The binder covers a largely helical surface of a HEAT repeat domain-containing protein from Syntrophomonadaceae, where exposed phenylalanine, leucine and methionine side chains lie alongside polar and acidic ones. The binder is a nanobody, and both chains are numbered sequentially, without an antibody numbering scheme.

Target sequence: MSKFDFIDGKIDEDQIQLWCEEFFFNMLNLLNAFFSHVDIKDAAERMSLIPFDQLVCDQLQDESEEVRAIASKRIMELAEIEISHLEAYGD

Starting nanobody: EVQLVESGGGLVQPGGSLTLSCAASGFTFSSSIMAWYRQAPGKKRELVAYITIGGGTYYMKSVKGRFTISRDNAKNSVYLQMNSLRAEDTAVYYCAALDLTAIVAYWGQGTLVTVSS

Modelled complex:
């Protein structure tokens, strides 16, 4: 059973985006809790080592290839934005 | 049931070496970031080293060059090779796992390392 509603037989990419945002937020909270005593300067490097695209694809393994591709793209965009923010903050 | 079981701690002289091991079960080890933390008496727990699912590593400044973290996915185990030990390395060392699939962290019970003359 798909996690996402289809509108007129088409994938609703906004639903995929919202799912990715919630997944990413939960992951950030976990990372912050786990690494709470680590130098913030290393946070961007640590984040860049997490394979967000693979993790998302694993979470959506029962979805179509199209859904996984959209989610993979959207989660990597979120990760790149956050890494850029962390690099600016730590510098 | 998730288990992280540390071993290899003990008493060692300054300059000595120890290898810590952590055997993991009950979760997907290969999709977890593995880490060693330590806590000295009266101090906050601190991250010593971690190793990602792809093998990337991090070390805290005071141990870089002396400690090496490694993992063996076939044995569901993570290791910490500690060389050139100093009195300041005395602590209880904890194995920890960040399960990226379940979005949860697990902690071991710890193994004591004492570096003393």

All interfaces are computer models, and their effects on binding are predicted, not measured. Target residues are labelled as such, and all others belong to the binder.

In the starting design, A35, A96, L98, A105 and W107 surround target F34, whose backbone forms a hydrogen bond with Y37. CDR2 lies against target F35, L49 and P51, while CDR3 reaches target F23, M27, L30 and L55. Each mutant is made from, and compared with, the current lead, initially this design.

## Mutant 1: I53V, A96S, L100I

I53 contacts target P51, A96 lies against target F34, and L100 meets target M27 and L55. Substituting all three is predicted to impair binding. No reliable pose emerges, so contacts cannot explain the loss, and the starting design is kept.

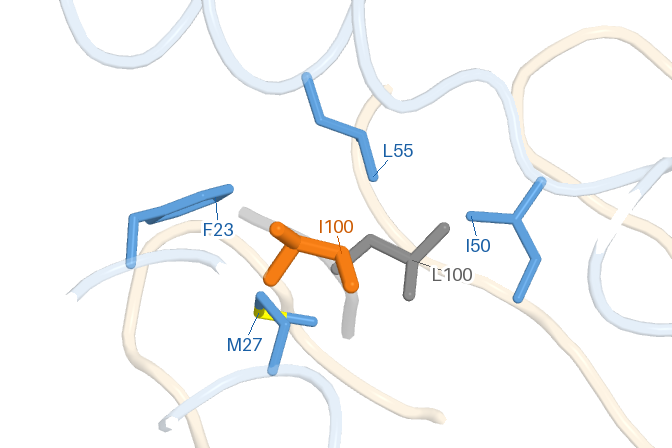
L100I is shown with the old side chain in gray, the new one in orange, and target F23, M27, I50 and L55 in blue. In every panel, a dashed line is a polar contact in that particular model; only those that persist from model to model count as bonds in the text.

## Mutant 2: T52S, I103M

T52 in CDR2 rests on target L49, and I103 in CDR3 on target F23, M27 and L30. The pair of substitutions is predicted to improve binding and is carried forward. S52 keeps its partner, while M103 contacts target F23, N26 and M27. Flexible methionine may fit this helical face better than branched isoleucine, although neither substitution is tested alone.

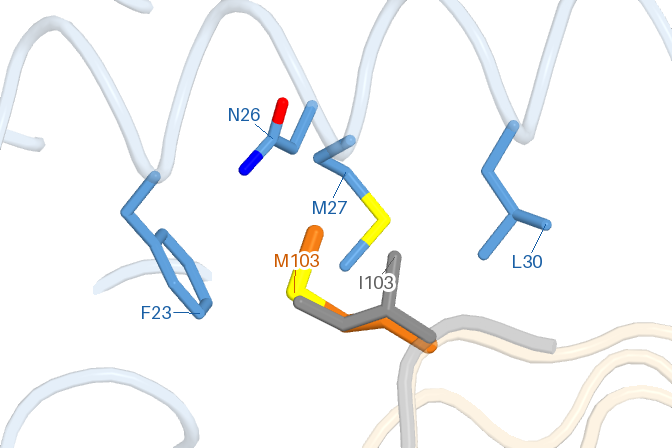
I103M is shown beside target F23, N26, M27 and L30.

## Mutant 3: I33L, A105K

I33 in CDR1 only grazes target F34 and I50, whereas A105 in CDR3 sits against target F34. This mutant is predicted to impair binding severely and is discarded. Its pose is uncertain, so a poor fit of the long, charged lysine beside the aromatic ring is only a conjecture.

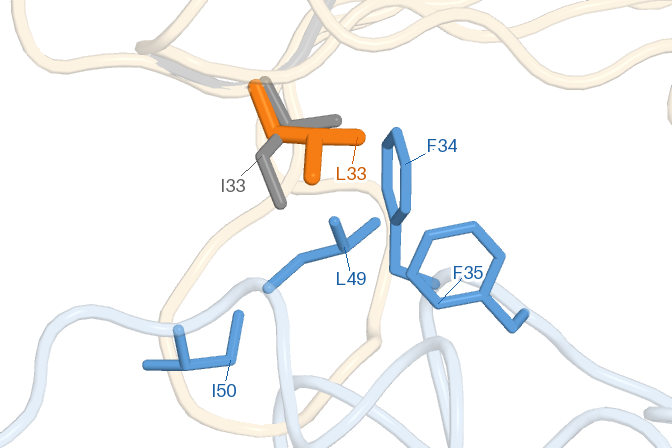
I33L is laid onto the earlier design's pose, near target F34, F35, L49 and I50.

## Mutant 4: G56K, Y58D

In CDR2, G56 has no stable contact and Y58 only brushes target D42. Together the substitutions are predicted to improve binding, and the mutant becomes the current lead. K56 forms a salt bridge with target E45, while binder D58 has no lasting partner. The new charge pair is a plausible cause, though the aspartate could contribute indirectly.

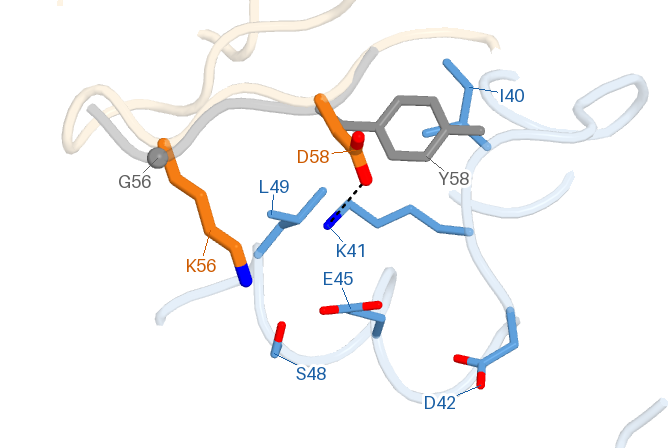
G56K and Y58D appear with target K41, D42, E45 and L49.

## Mutant 5: M103L, A105K

M103 lies on target F23, N26 and M27, and A105 on target F34. Replacing both is predicted to impair binding. L103 contacts target M27 and L30, and K105 touches target A33 and F34, hydrogen bonding to the backbone of the former. T101, however, loses its backbone hydrogen bond to target Q59, suggesting that the new side chains displace CDR3.

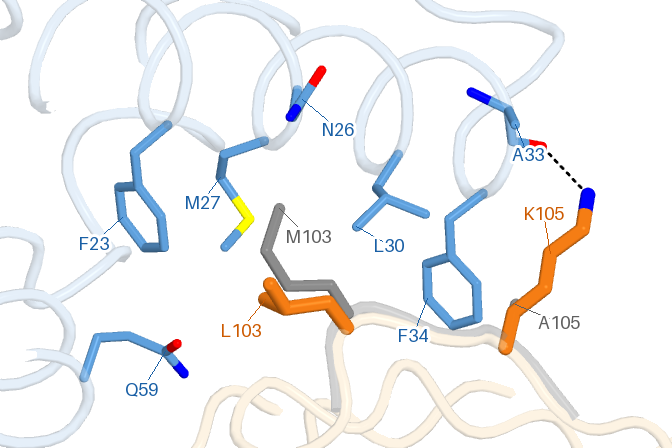
M103L and A105K are drawn with target F23, M27, L30, A33, F34 and Q59.

## Mutant 6: S31L, I53V, M103G

S31 in CDR1 makes no consistent contact, I53 touches target P51, and M103 covers target F23, N26 and M27. The combination is predicted to improve binding, and all three substitutions are retained.

L31 now lies against target Q54 and D58, V53 keeps target P51, and G103 barely reaches target L30. Elsewhere, I33 gains target F35, T101 gains target D58, and L100 exchanges target I50 for P51. The broader packing may outweigh the loss of methionine.

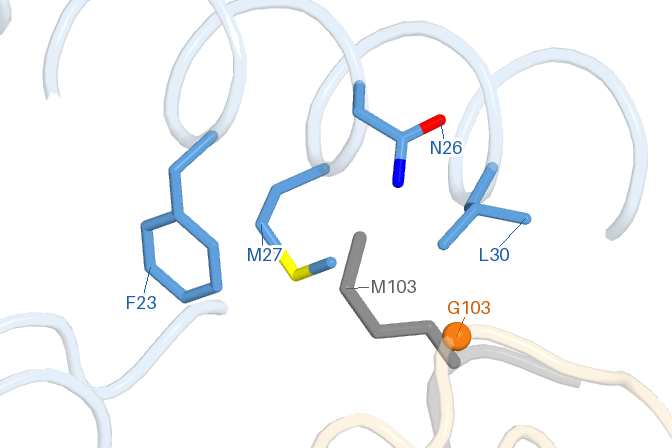
M103G is shown facing target F23, N26, M27 and L30.

## Mutant 7: T101S, G103M, V104Q

T101 touches target D58 and hydrogen bonds through its backbone to target Q59. G103 skims target L30, and V104 has no regular partner. These CDR3 substitutions are predicted to improve binding and pass into the current lead.

S101 keeps the backbone bond and adds a hydrogen bond to target D58. M103 covers target F23, M27 and L30, Q104 grazes target L30, and binder L31 extends to target L55. Refilling the hydrophobic patch while adding a polar contact probably accounts for the gain.

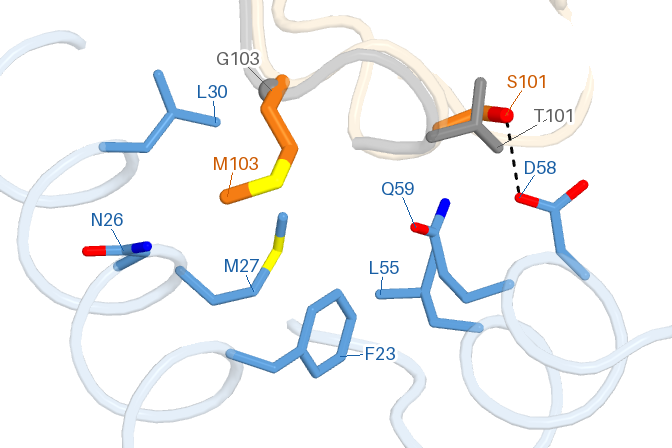
T101S and G103M appear beside target F23, M27, L30, D58 and Q59.

## Mutant 8: L31F, M103I

Binder L31 rests on target Q54, L55 and D58, and M103 on target F23, M27 and L30. Changing both is predicted to impair binding greatly. F31 trades target D58 for P51, and I103 loses target L30. V53 leaves target P51, and S101 no longer bonds to target D58. The bulkier ring may disturb its neighbours, but its effect cannot be separated from that of I103.

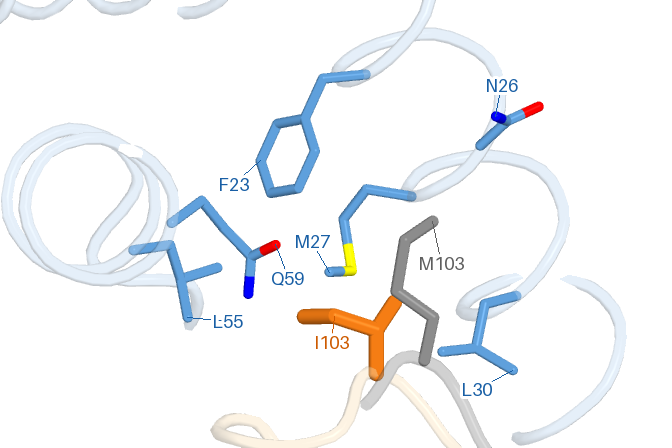
M103I is drawn with target F23, M27, L30 and L55.

## Mutant 9: L31S, M103L

The leucine against target Q54, L55 and D58 reverts to serine, and the methionine over target F23, M27 and L30 becomes leucine. A large impairment of binding is predicted. S31 has no steady partner, and L103 misses target L30. I33 and V53 lose their packing, and the S101 bond to target D58 disappears. Serine seems too small to support this side of the interface.

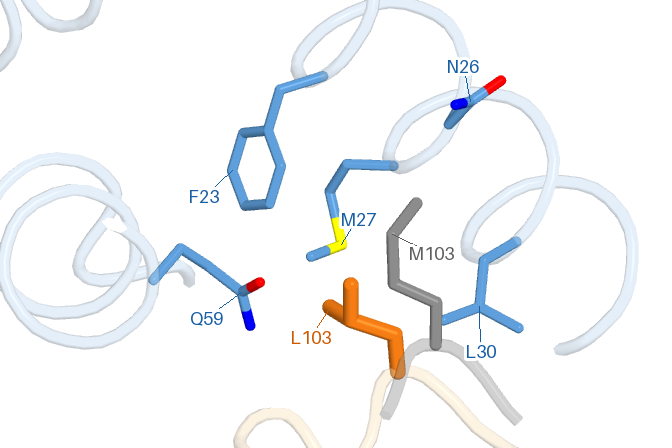
M103L is shown near target F23, M27, L30 and Q59.

## Mutant 10: L31S, K56G, M103G

Binder L31 contacts target Q54, L55 and D58, K56 pairs with target E45, and M103 meets target F23, M27 and L30. Shortening all three is predicted to impair binding sharply. Only a glancing contact between G103 and target L30 survives at these positions, and S101 loses its bond to target D58. The likely cause is the combined removal of packing and the salt bridge.

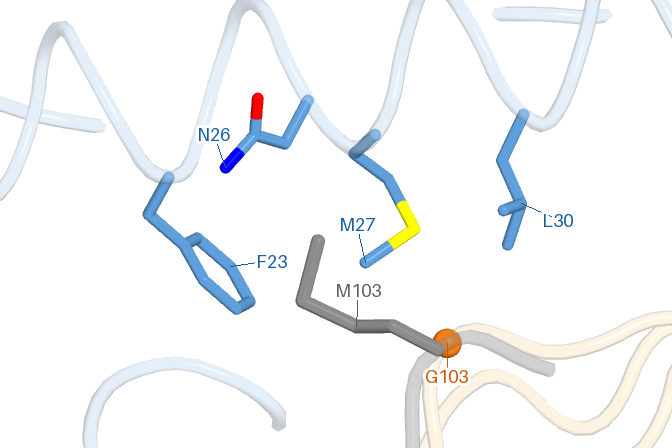
M103G appears with target F23, N26, M27 and L30.

## Mutant 11: S101T, A105D

S101 hydrogen bonds to target D58 and, through its backbone, to target Q59, while A105 adjoins target F34. The mutant is predicted to impair binding. T101 retains only the backbone bond, and binder L31 loses target L55 and D58. D105 still touches target F34, where shielding a carboxylate from water may be costly.

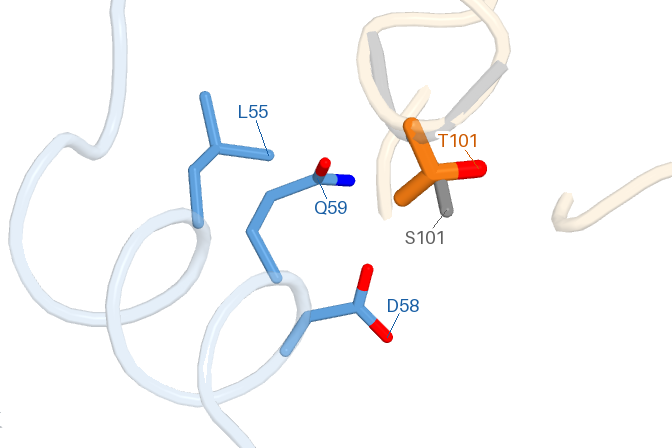
S101T is shown beside target L55, D58 and Q59.

## Mutant 12: Y50V, L100F

Y50 in CDR2 spans target F35 and L49, and L100 in CDR3 fits among target M27, P51 and L55. These substitutions are predicted to impair binding markedly. V50 no longer reaches target L49, and F100 swaps target M27 for I50. The K56 salt bridge and the M103 contact with target F23 also vanish. Shrinking one side chain while enlarging another probably spoils the fit across both loops.

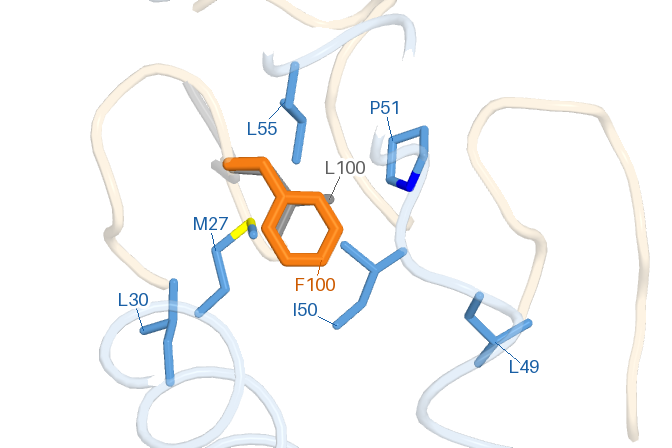
L100F is drawn among target M27, I50, P51 and L55.

## Mutant 13: L31Y, Y50L, M103F

Binder L31 lies on target Q54, L55 and D58, Y50 on target F35 and L49, and M103 on target F23, M27 and L30. Binding is predicted to be strongly impaired.

The pose shifts. Y31 hydrogen bonds to target D58, L50 adds target R46, and F103 exchanges target L30 for Q59. Binder D58 forms a salt bridge with target R46, but the K56 bridge and the packing of I33 and V53 are lost. The larger rings may force a placement whose new polar contacts do not repay these losses.

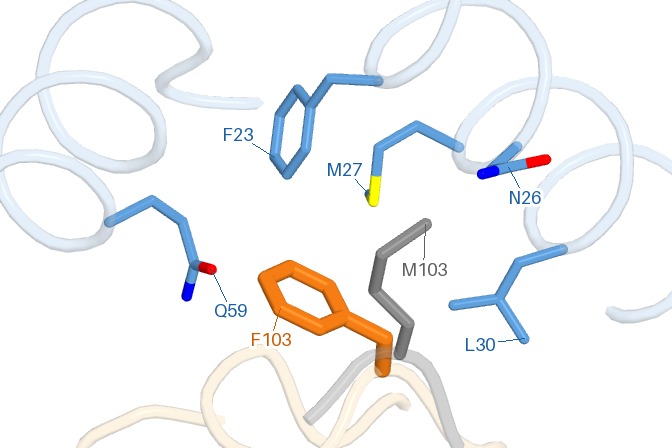
M103F appears near target F23, M27, L30 and Q59.

## Mutant 14: S101T, M103V, A105D

S101 bonds to target D58 and Q59, M103 covers target F23, M27 and L30, and A105 touches target F34. Altering the three together is predicted to impair binding. T101 loses the bond to target D58, whereas V103 keeps the methionine's partners and adds target N26. D105 stays against target F34, so an unfavourable charge is again a possible cause, as in mutant 11.

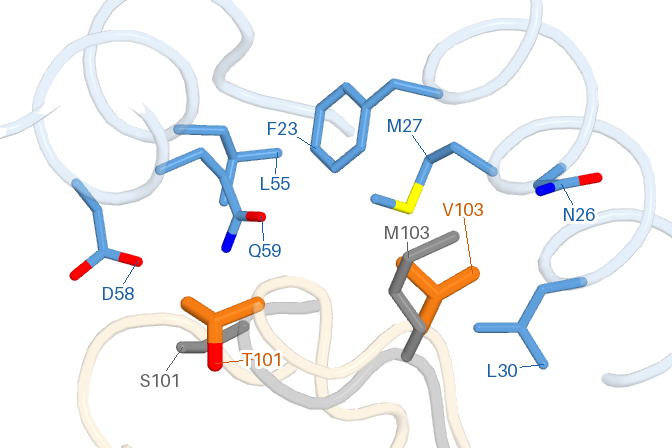
M103V and S101T are shown with target F23, N26, M27, L30, D58 and Q59.

## Mutant 15: G54E, S101T

G54 in CDR2 has no persistent contact, and S101 bonds to target D58 and Q59. The substitutions are predicted to leave binding essentially unchanged, so the current lead stands. E54 grazes target P51 and Q54, and T101 only brushes target L55, D58 and Q59. The contacts do not explain why losing the hydrogen bonds is tolerated. The result does suggest that S101T alone may not account for mutants 11 and 14.

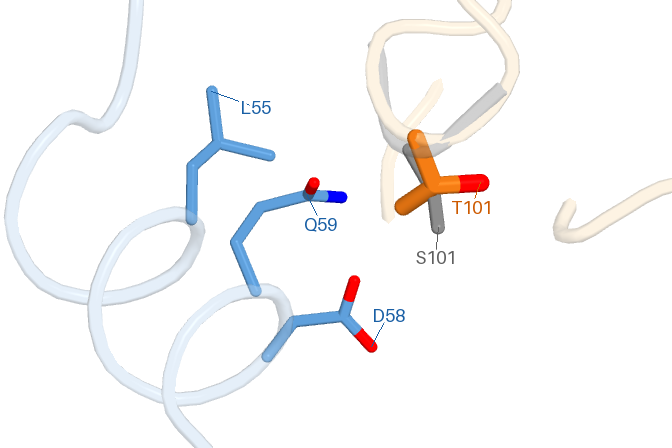
S101T is drawn next to target L55, D58 and Q59.

## Mutant 16: L31S, M103I

Both positions revert to their starting residues, replacing the leucine on target Q54, L55 and D58 and the methionine on target F23, M27 and L30. This is predicted to impair binding substantially. I103 keeps the same partners, but S31 disengages. I33 and V53 lose their packing and S101 its bond to target D58. The resemblance to mutant 9 points to L31S, without isolating it.

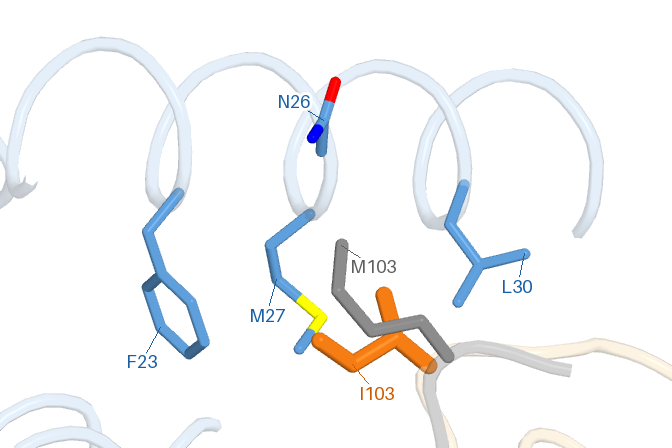
M103I is shown against target F23, N26, M27 and L30.

## Mutant 17: L31S, S101N, M103I

Binder L31 and S101 engage the target helix bearing Q54, L55, D58 and Q59, while M103 meets target F23, M27 and L30. The triple substitution is predicted to impair binding severely. I103 preserves its position's contacts, N101 keeps only the backbone bond to target Q59, and S31 has no stable partner. I33 and V53 again lose their packing, consistent with a supporting role for leucine at position 31.

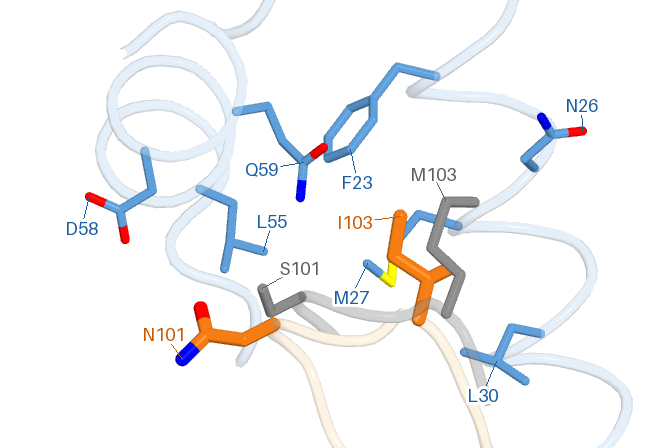
M103I and S101N appear with target F23, M27, L30, D58 and Q59.

## Mutant 18: V53T, S101N

V53 sits on target P51, and S101 bonds to target D58 and Q59. Here the prediction is impaired binding. T53 only skims target L49 and P51, and N101 retains just the backbone bond. S52 gains target L49, but binder L31 loses target D58 and L100 loses target P51. A hydroxyl probably suits the nonpolar proline ring less well than a methyl, although N101 may also contribute.

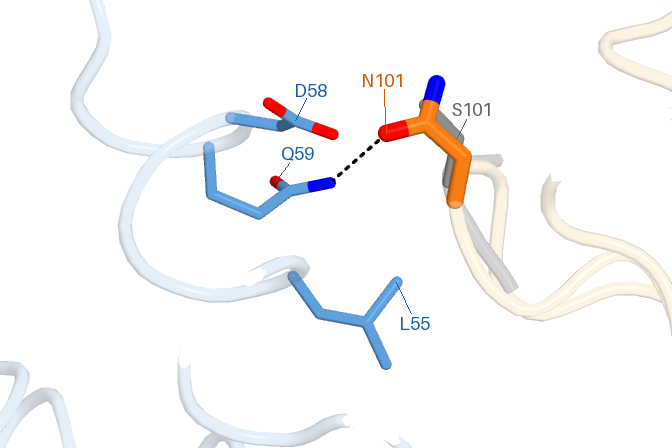
S101N is shown near target L55, D58 and Q59.

## Mutant 19: L31K, I33R

In CDR1, L31 contacts target Q54, L55 and D58, and I33 contacts target F35. Making both basic is predicted to impair binding greatly. No dependable pose is obtained, so new contacts are unknown. Long, charged side chains may be poor replacements for hydrophobic packing, even with an acidic residue nearby.

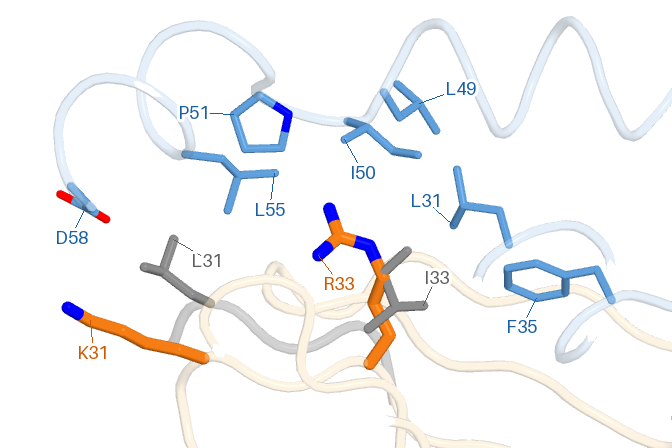
Binder substitutions L31K and I33R are drawn with target F35, L49, P51, L55 and D58.

## The best design and what the target favors

Mutant 7 is the best design overall and is predicted to bind far better than the starting nanobody. It carries S31L, T52S, I53V, G56K, Y58D, T101S, I103M and V104Q, and its interface is modelled with confidence.

Final sequence: EVQLVESGGGLVQPGGSLTLSCAASGFTFSLSIMAWYRQAPGKKRELVAYISVGGKTDYMKSVKGRFTISRDNAKNSVYLQMNSLRAEDTAVYYCAALDLSAMQAYWGQGTLVTVSS

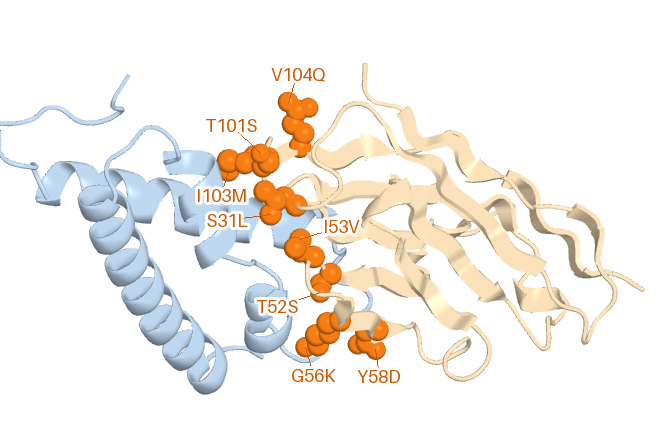
The final complex shows the target in pale blue and the binder in pale orange, with side chains that differ from the start as orange spheres.

The predictions favor a closely fitted hydrophobic centre. A35, A96, L98 and A105 enclose target F34, with Y37 bonding to its backbone, while I33, L47 and Y50 cover target F35. Medium-sized nonpolar side chains extend this centre: leucine at 31 against target Q54, L55 and D58, valine at 53 and leucine at 100 around target P51, and methionine at 103 over target F23, M27 and L30. Position 103 has some latitude, since glycine appears there in one improved mutant.

The favored polar contacts are a lysine at 56 paired with target E45 and a serine at 101 bonding to target D58 and Q59, although threonine is tolerated there in one combination. The predictions argue against charge at 33 or 105, against serine, lysine or aromatic rings in place of L31, and against shrinking Y50 while enlarging CDR3 side chains. Because every mutant combines substitutions, these preferences for individual positions remain inferences.